Target, a DUF6504 family protein from Alicyclobacillus (possibly a single domain of it): MSRILHRSIEILEFASDGFTPRVFQDRGVIRVITDLIDRWAESGDWLNGERDRWVFRILTEDMSVFDIERVEEPVLGAETRSTAVDPVRYGVRWYLYRVWD

Starting binder, a 118-residue nanobody (VHH): QVQLVETGGGLVQAGGSLRLSCATSGFTFSNYIEGWYRQAPGKERELVASILSTGRIYYADSVKGRFTISRDNAKNTISLEMNSLKPDDTAVYYCNIRLLGRGVTTNWGQGTQVTVSS

Co-folded model of the target and the binder:
């Protein structure tokens, strides 16, 4: 009943709360989110540098159902300025995780 | 358990009308999508129209302006009023409920044949 996609997406617009996605782009296709069905947090594996993530189950205009993830991840390619410090910087990344057929 | 019972299919001449009905029961979810799909021989099943539990409606481009989906909450039925029917509308029509809970579950009716003669 579902297919795992697990690919990076870009959020083009957020709701007024600055947190809930409204419009995203997936491989050049712009999709408008019309409804938020559910939202929950999942714990990350801190030993591997993973942070908590938020899962959003949403509807698009055509009634398609997706799970979108907001993940805090270490910034790739970031370099430290001091050997005595491990300044892991975190950025927010969004993924289209699952489509429900 | 979810039950879906379709009625109203049949044979009609092009330009005619039919009204499909689907009795729905056996669920208590606050978030769900009810809809009609159709499948012609040799084609994939396609969405025709859907209605979200909040009342938001979607129509496929091929049926906009000709078909109307509606829900009667008192009777627990959804209907598809089909007008200006074309031979291309010939298909088995399925009632569908997608329950939007912990996971998304999909329930299908048995289908009802609609045949539009030229």
């Amino acid at each position: 009943m579902s297919r795992i996609l697990h690919r990076s997406i870009e959020i083009l617009e957020f709701a007024s709360d600055g947190f809930t996605p409204r419009v995203f782009q997936d491989r050049g296709v712009i999709r408008v989110i019309t409804d938020l069905i559910d939202r929950w947090a999942e714990s990350g594996d801190w030993l591997n540098g993973e942070r908590d993530r938020w899962v959003f189950r949403i509807l698009t205009e055509d009634m398609s159902v997706f799970d979108i993830e907001r993940v805090e991840e270490p910034v790739l390619g970031a370099e430290t300025r001091s050997t005595a410090v491990d300044p892991v910087r975190y950025g927010v990344r969004w993924y289209l995780y699952r489509v429900w057929d | 358990q979810v039950q879906l019972v379709e009625t109203g299919g049949g044979l009609v001449q092009a330009g005619g009308s039919l009204r499909l009905s689907c009795a729905t029961s056996g669920f208590t979810f606050s978030n769900y999508i009810e809809g009609w799909y159709r499948q012609a021989p040799g084609k994939e099943r396609e969405l025709v129209a859907s209605i979200l539990s909040t009342g938001r409606i979607y129509y496929a481009d091929s049926v906009k302006g000709r078909f109307t989906i509606s829900r009667d909450n008192a009777k627990n039925t959804i209907s598809l009023e089909m007008n200006s029917l074309k031979p291309d509308d010939t298909a088995v029509y399925y009632c569908n409920i997608r329950l939007l809970g912990r996971g998304v579950t999909t329930n299908w009716g048995q289908g009802t044949q609609v045949t539009v003669s030229s």

The site lay mostly on the target's strands, where the hydrophobic Ile37, Leu59, Met63, Val65 and Trp100 sat among charged residues such as Asp35, Arg57 and Asp62. Every structure and outcome described here was computed, and none was measured. Numbering is sequential along each chain and follows no antibody scheme.

In the starting nanobody, Ile33 of CDR1 and Leu52, Arg56 and Tyr58 of CDR2 gathered around target Met63, and Arg56 formed a salt bridge with target Asp35. In CDR3, Leu100 rested on target Ile37 and Val104 on target Trp100. Binder Arg98 hydrogen-bonded to the backbone of target Met63 and Trp100, while binder Gly101 and Arg102 made backbone hydrogen bonds to target Arg57. This design was the first running best, and each step made replacements in the running best and was compared with it.

Step 1, Ser50Thr in CDR2, greatly reduced predicted binding. The serine had only grazed target Met63, yet the threonine variant could not be placed reliably on the target. There may be little room here for an added methyl group.

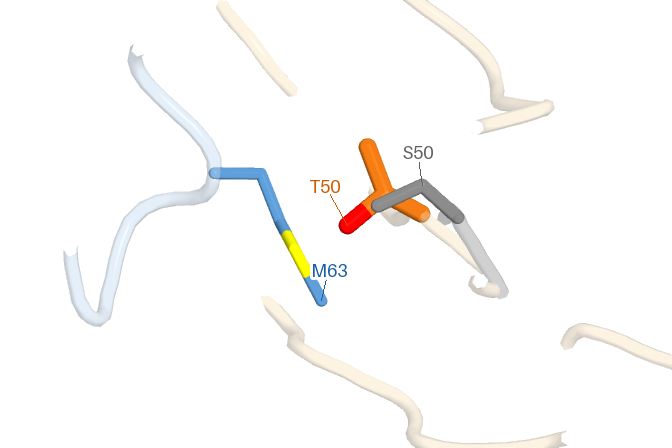
Ser50Thr beside target Met63, with the old side chain gray, the new one orange and target residues blue, as in all the close-ups. These views use one predicted model apiece and draw its polar contacts as dashes; some don't hold up in repeat predictions, and the text doesn't count them.

Step 2 combined Leu100Ile and Thr105Pro in CDR3, and ranked far lower. Leu100 had leaned on target Ile37, while Thr105 had no lasting contact. No dependable complex emerged. Proline restricts the backbone and could have distorted the loop, but the two effects were not separated.

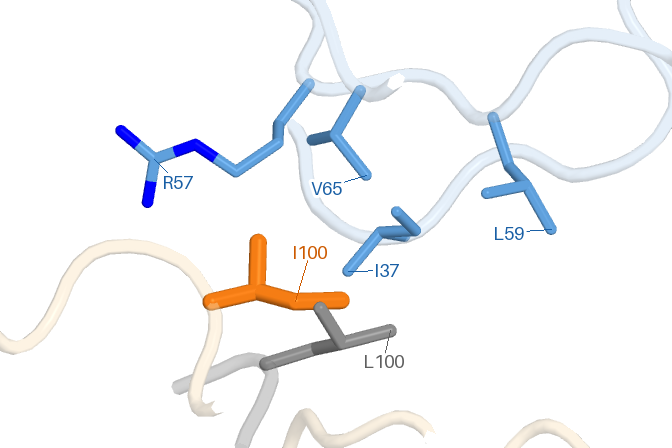
Leu100Ile with target Ile37, Arg57, Leu59 and Val65.

With Leu52Tyr and Arg98Asn in step 3, the modelled interaction became much weaker, and the binder's position was uncertain. Leu52 had fitted against target Asp35, Leu59 and Met63, where a tyrosine ring may be too bulky. Asparagine may also be too short for the hydrogen bonds that Arg98 made to the target backbone.

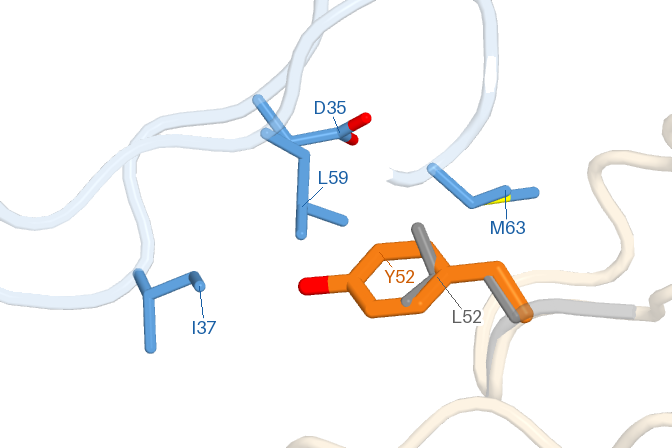
Leu52Tyr, laid onto the earlier design's pose, with target Asp35, Ile37, Leu59 and Met63.

Ile33Val, in step 4, reduced predicted binding. Valine still met target Leu59 and Met63, but binder Leu52 lost its contact with Met63. Removing one carbon probably loosened this hydrophobic cluster.

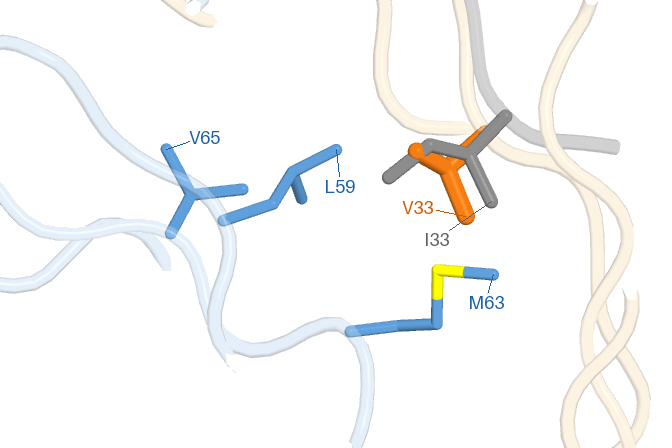
Ile33Val with target Leu59, Met63 and Val65.

Step 5, Leu100Met, ranked lower. Methionine lay against target Ile37 just as leucine had, so the contacts did not explain the drop. Its more flexible chain may cost more to hold in place.

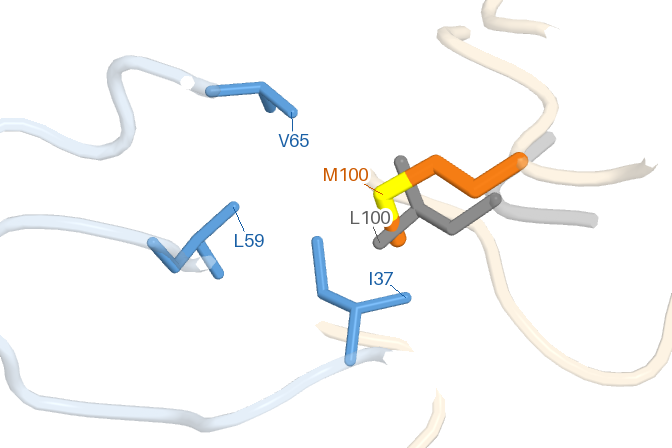
Leu100Met with target Ile37, Leu59 and Val65.

In step 6, Ile57Arg in CDR2 weakened the modelled interaction. Both side chains merely brushed target Met63. The new charge found no partner, and the contacts gave no clear cause for the loss.

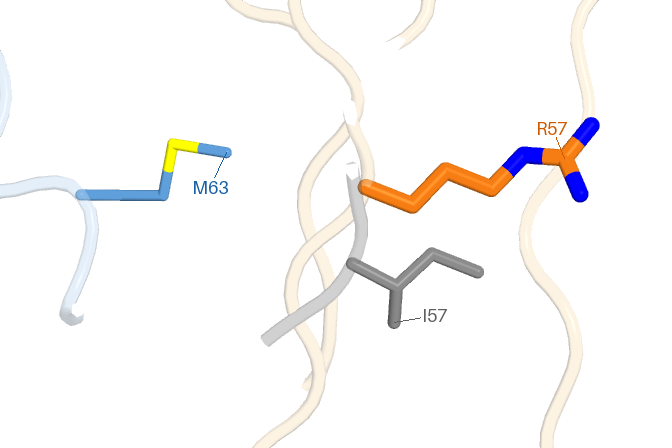
Ile57Arg beside target Met63.

Step 7 paired Leu52Val with Val104Met, and predicted binding fell. Val52 kept target Leu59 and Met63 but missed Asp35, while the longer Met104 reached beyond target Trp100 to Arg57 and Val65. Binder Asn31 gained contact with target Ile37, and binder Arg102 with target Trp40. A backbone hydrogen bond to target Arg57 passed from Arg102 to Leu100, and binder Arg56 left target Met63. The added contacts evidently did not make up for what was lost.

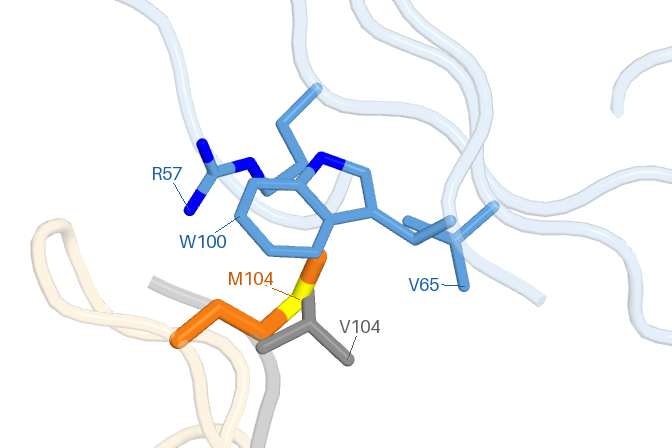
Val104Met with target Arg57, Val65 and Trp100.

Ile33Leu and Leu100Pro, together in step 8, ranked much lower and gave no trustworthy model of the complex. Ile33 had covered target Leu59 and Met63, and Leu100 had covered target Ile37. The shifted branch of leucine, the rigid backbone of proline or both could have spoiled the fit.

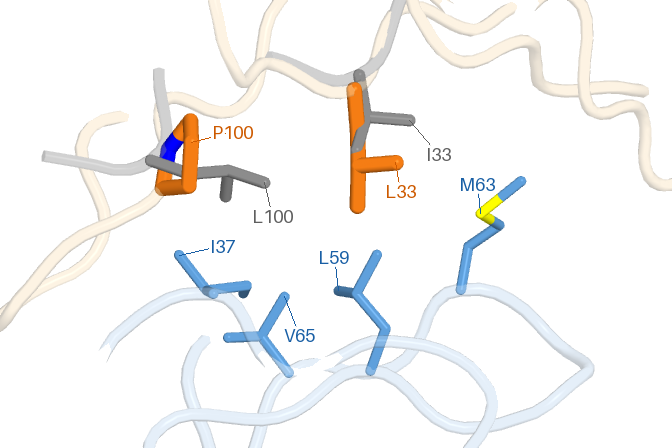
Ile33Leu and Leu100Pro, laid onto the earlier design's pose, with target Ile37, Leu59, Met63 and Val65.

Step 9 brought Leu52Phe and Tyr58Gln, and predicted binding dropped sharply, with no settled placement. Both original residues had touched target Met63, with Tyr58 also lying against target Asp62. A ring at 52 may have crowded the site, as suspected in step 3, but the loss of the ring at 58 could equally have been responsible.

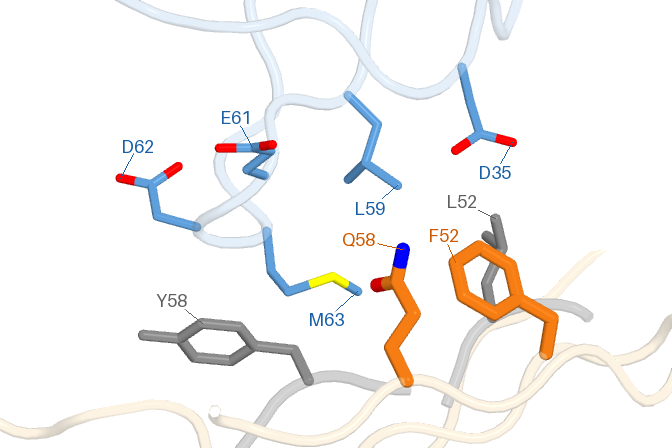
Leu52Phe and Tyr58Gln with target Asp35, Leu59, Glu61, Asp62 and Met63.

Leu100Phe made the modelled interaction far weaker in step 10. The ring kept target Ile37 and added Val65, and the binder's framework residue Leu47 reached target Met63. However, binder Arg56 came away from target Thr34 and Met63, and Arg98 lost its hydrogen bond to the backbone of target Trp100. The larger side chain seems to have shifted the binder at the expense of contacts elsewhere.

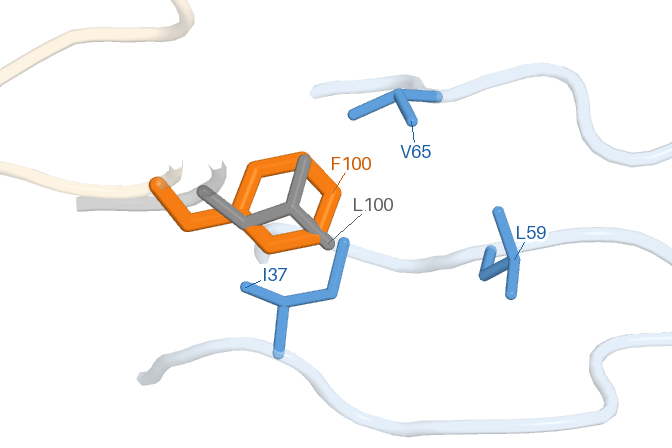
Leu100Phe with target Ile37, Leu59 and Val65.

Step 11, Leu52Val alone, ranked far lower. Valine again held target Leu59 and Met63 and fell short of Asp35, suggesting that leucine's reach matters. The same replacement had cost less in step 7, so Val104Met probably offset part of the damage there.

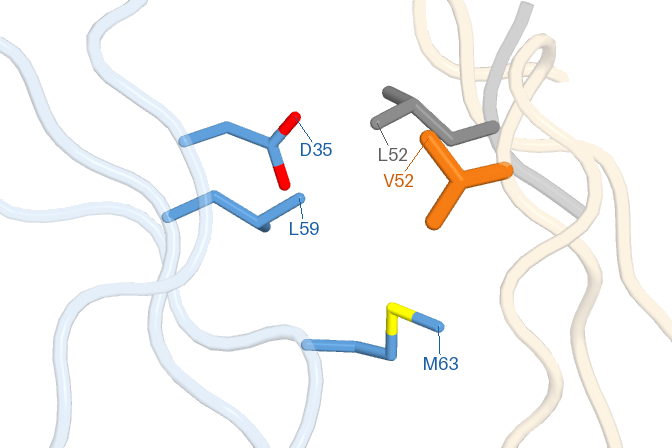
Leu52Val with target Asp35, Leu59 and Met63.

After Tyr58Arg and Thr106Trp in step 12, predicted binding was heavily reduced, and the variant found no reliable position. Tyr58 had lain across target Asp62 and Met63, while Thr106 had only skimmed target Asp101. Arginine might seem suited to the nearby acidic loop, but it came with a bulky tryptophan, and the loss could not be assigned to either.

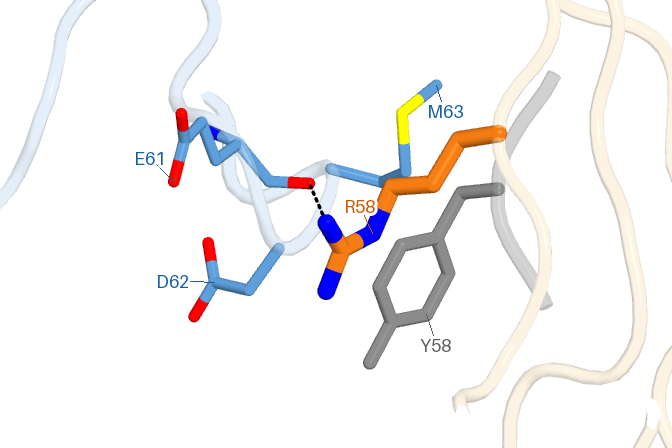
Tyr58Arg with target Glu61, Asp62 and Met63.

Step 13, Tyr58Phe with Gly101Ile, weakened the modelled interaction. Phenylalanine preserved the contacts with target Asp62 and Met63 and added Glu61. Ile101 made only faint contact with target Arg57, without glycine's backbone hydrogen bond. That lost bond is a plausible cause, since glycine permits backbone shapes that isoleucine resists, though the missing tyrosine hydroxyl may also have counted.

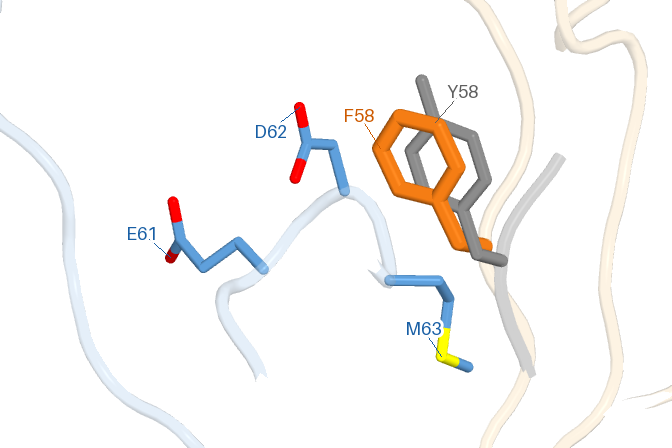
Tyr58Phe with target Glu61, Asp62 and Met63.

Tyr58His, in step 14, also ranked lower. Histidine kept target Asp62 and Met63, touched Glu61 and hydrogen-bonded to its backbone. The contacts alone did not account for the result, but the larger tyrosine ring may cover this surface better.

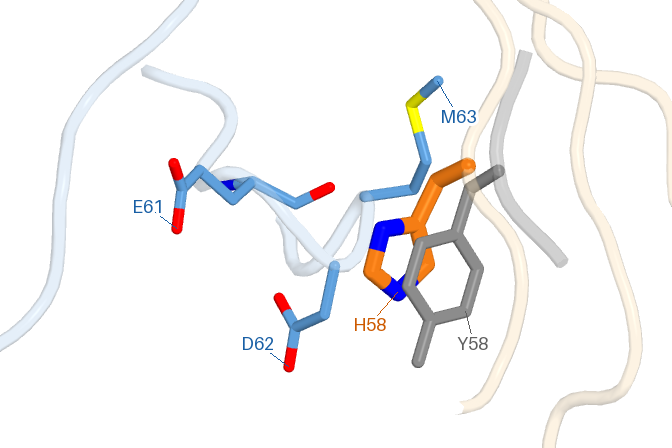
Tyr58His with target Glu61, Asp62 and Met63.

In step 15, Val104Trp reduced predicted binding by a wide margin. Valine had sat against target Trp100, whereas the variant's placement was in doubt. This spot had accommodated a flexible methionine, but a broad, rigid indole was probably too much.

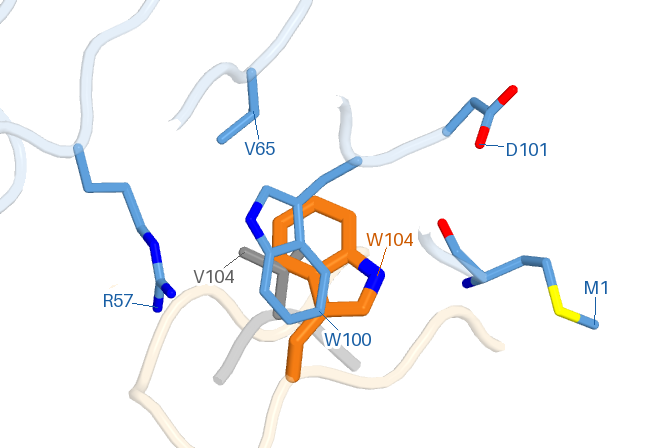
Val104Trp with target Met1, Arg57, Val65, Trp100 and Asp101.

Step 16 joined Ser50Gly to Tyr58Arg, and the modelled interaction got weaker. Gly50, like serine, hardly met target Met63. Arg58 touched target Thr34, Glu61 and Met63 but gave up Asp62 and formed no salt bridge. Binder Leu47 gained Met63, while Ile33 and Leu52 lost it and Arg56 lost target Thr34. The disturbed packing around Met63 may explain the drop. The starting design was still the running best.

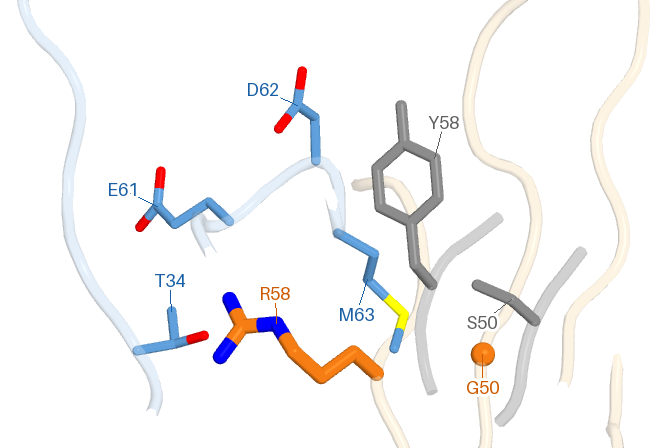
Tyr58Arg and Ser50Gly with target Thr34, Glu61, Asp62 and Met63.

Step 17 joined Ser30Thr in CDR1 to Leu100Ile, and predicted binding improved. Neither residue at 30 held a lasting contact. Ile100 traded leucine's firm contact with target Ile37 for light ones with Ile37, Arg57, Leu59 and Val65, and binder Asn31 settled against Ile37. Neither replacement could be credited alone, though the result cast suspicion on Thr105Pro in step 2. Both were carried into the new running best.

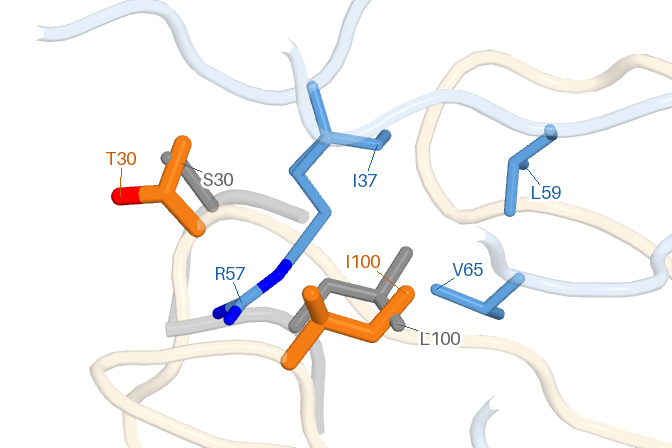
Leu100Ile and Ser30Thr with target Ile37, Arg57, Leu59 and Val65.

With Gly103Pro in step 18, the modelled interaction got stronger. Glycine had only grazed target Arg57 and Trp100, whereas the proline ring lay against Trp100. Binder Ile100 closed onto target Ile37, Arg102 onto target Trp40 and Val104 onto target Arg57, although Arg102 lost its backbone hydrogen bond to Arg57. Proline pairs well with aromatic rings and may also have stiffened CDR3 in a suitable shape. This variant became the running best.

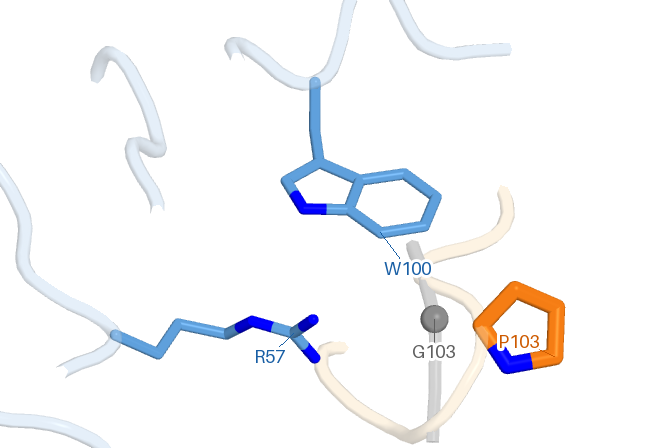
Gly103Pro with target Arg57 and Trp100.

Step 19 combined Ser50Gly with Ile100Leu, restoring the original leucine, and ranked higher. Leu100 kept target Ile37 but dropped isoleucine's contact with target Arg57, and Gly50 remained marginal to target Met63. Binder Asn31 gained a hydrogen bond to the backbone of Ile37, while Arg98 lost its bond to the backbone of Met63. Binder Leu47 reached Met63, as in step 16, perhaps because glycine left it room. Both replacements were kept, and their separate contributions remained unknown.

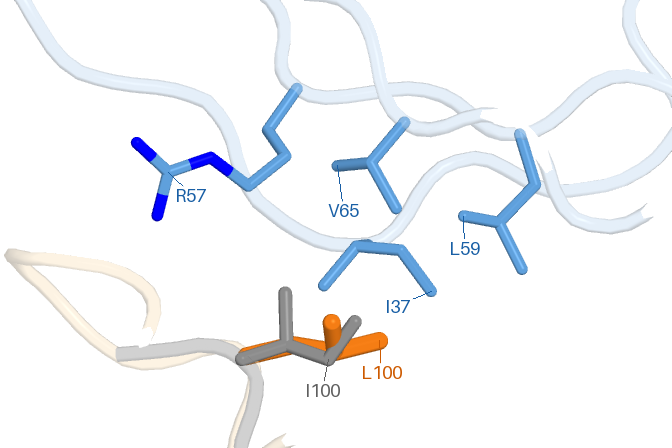
Ile100Leu with target Ile37, Arg57, Leu59 and Val65.

The design from step 19 was the best overall. It carried Ser30Thr, Ser50Gly and Gly103Pro, ranked far higher than the start, and had a confidently predicted interface.

Final sequence: QVQLVETGGGLVQAGGSLRLSCATSGFTFTNYIEGWYRQAPGKERELVAGILSTGRIYYADSVKGRFTISRDNAKNTISLEMNSLKPDDTAVYYCNIRLLGRPVTTNWGQGTQVTVSS

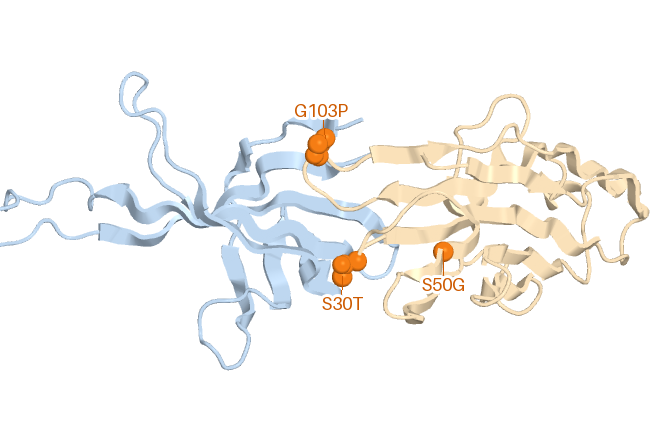
The whole final complex, with the target pale blue, the binder pale orange and the side chains that differ from the start as orange spheres.

For this target, the predictions favor close, well-sized hydrophobic packing around its Leu59 and Met63. On the binder, that meant isoleucine at 33, leucine at 52 and tyrosine at 58, with Leu47 joining at Met63 and glycine or serine at 50. Binder Arg56 supplied the polar anchor, with a salt bridge to target Asp35 and hydrogen bonds to Thr34 and the backbone of Thr60 and Glu61, although it was never varied.

At target Ile37, the predictions favor leucine or isoleucine at binder position 100, supported by Asn31. Further along CDR3, they favor proline at 103 and a modest hydrophobic side chain at 104 against target Trp100. The best design also kept Arg98 bonded to the backbone of target Trp100, Gly101 bonded to target Arg57, and Arg102 against target Trp40.

The predictions argue against shortening binder residues 33 or 52 to valine, and against threonine at 50, arginine at 57, histidine at 58, methionine or phenylalanine at 100, and tryptophan at 104. Rings at 52, arginine at 58, isoleucine at 101 and proline at 100 or 105 are also suspect, though each was tried only alongside another replacement. Added bulk or extra contacts did not by themselves improve predicted binding.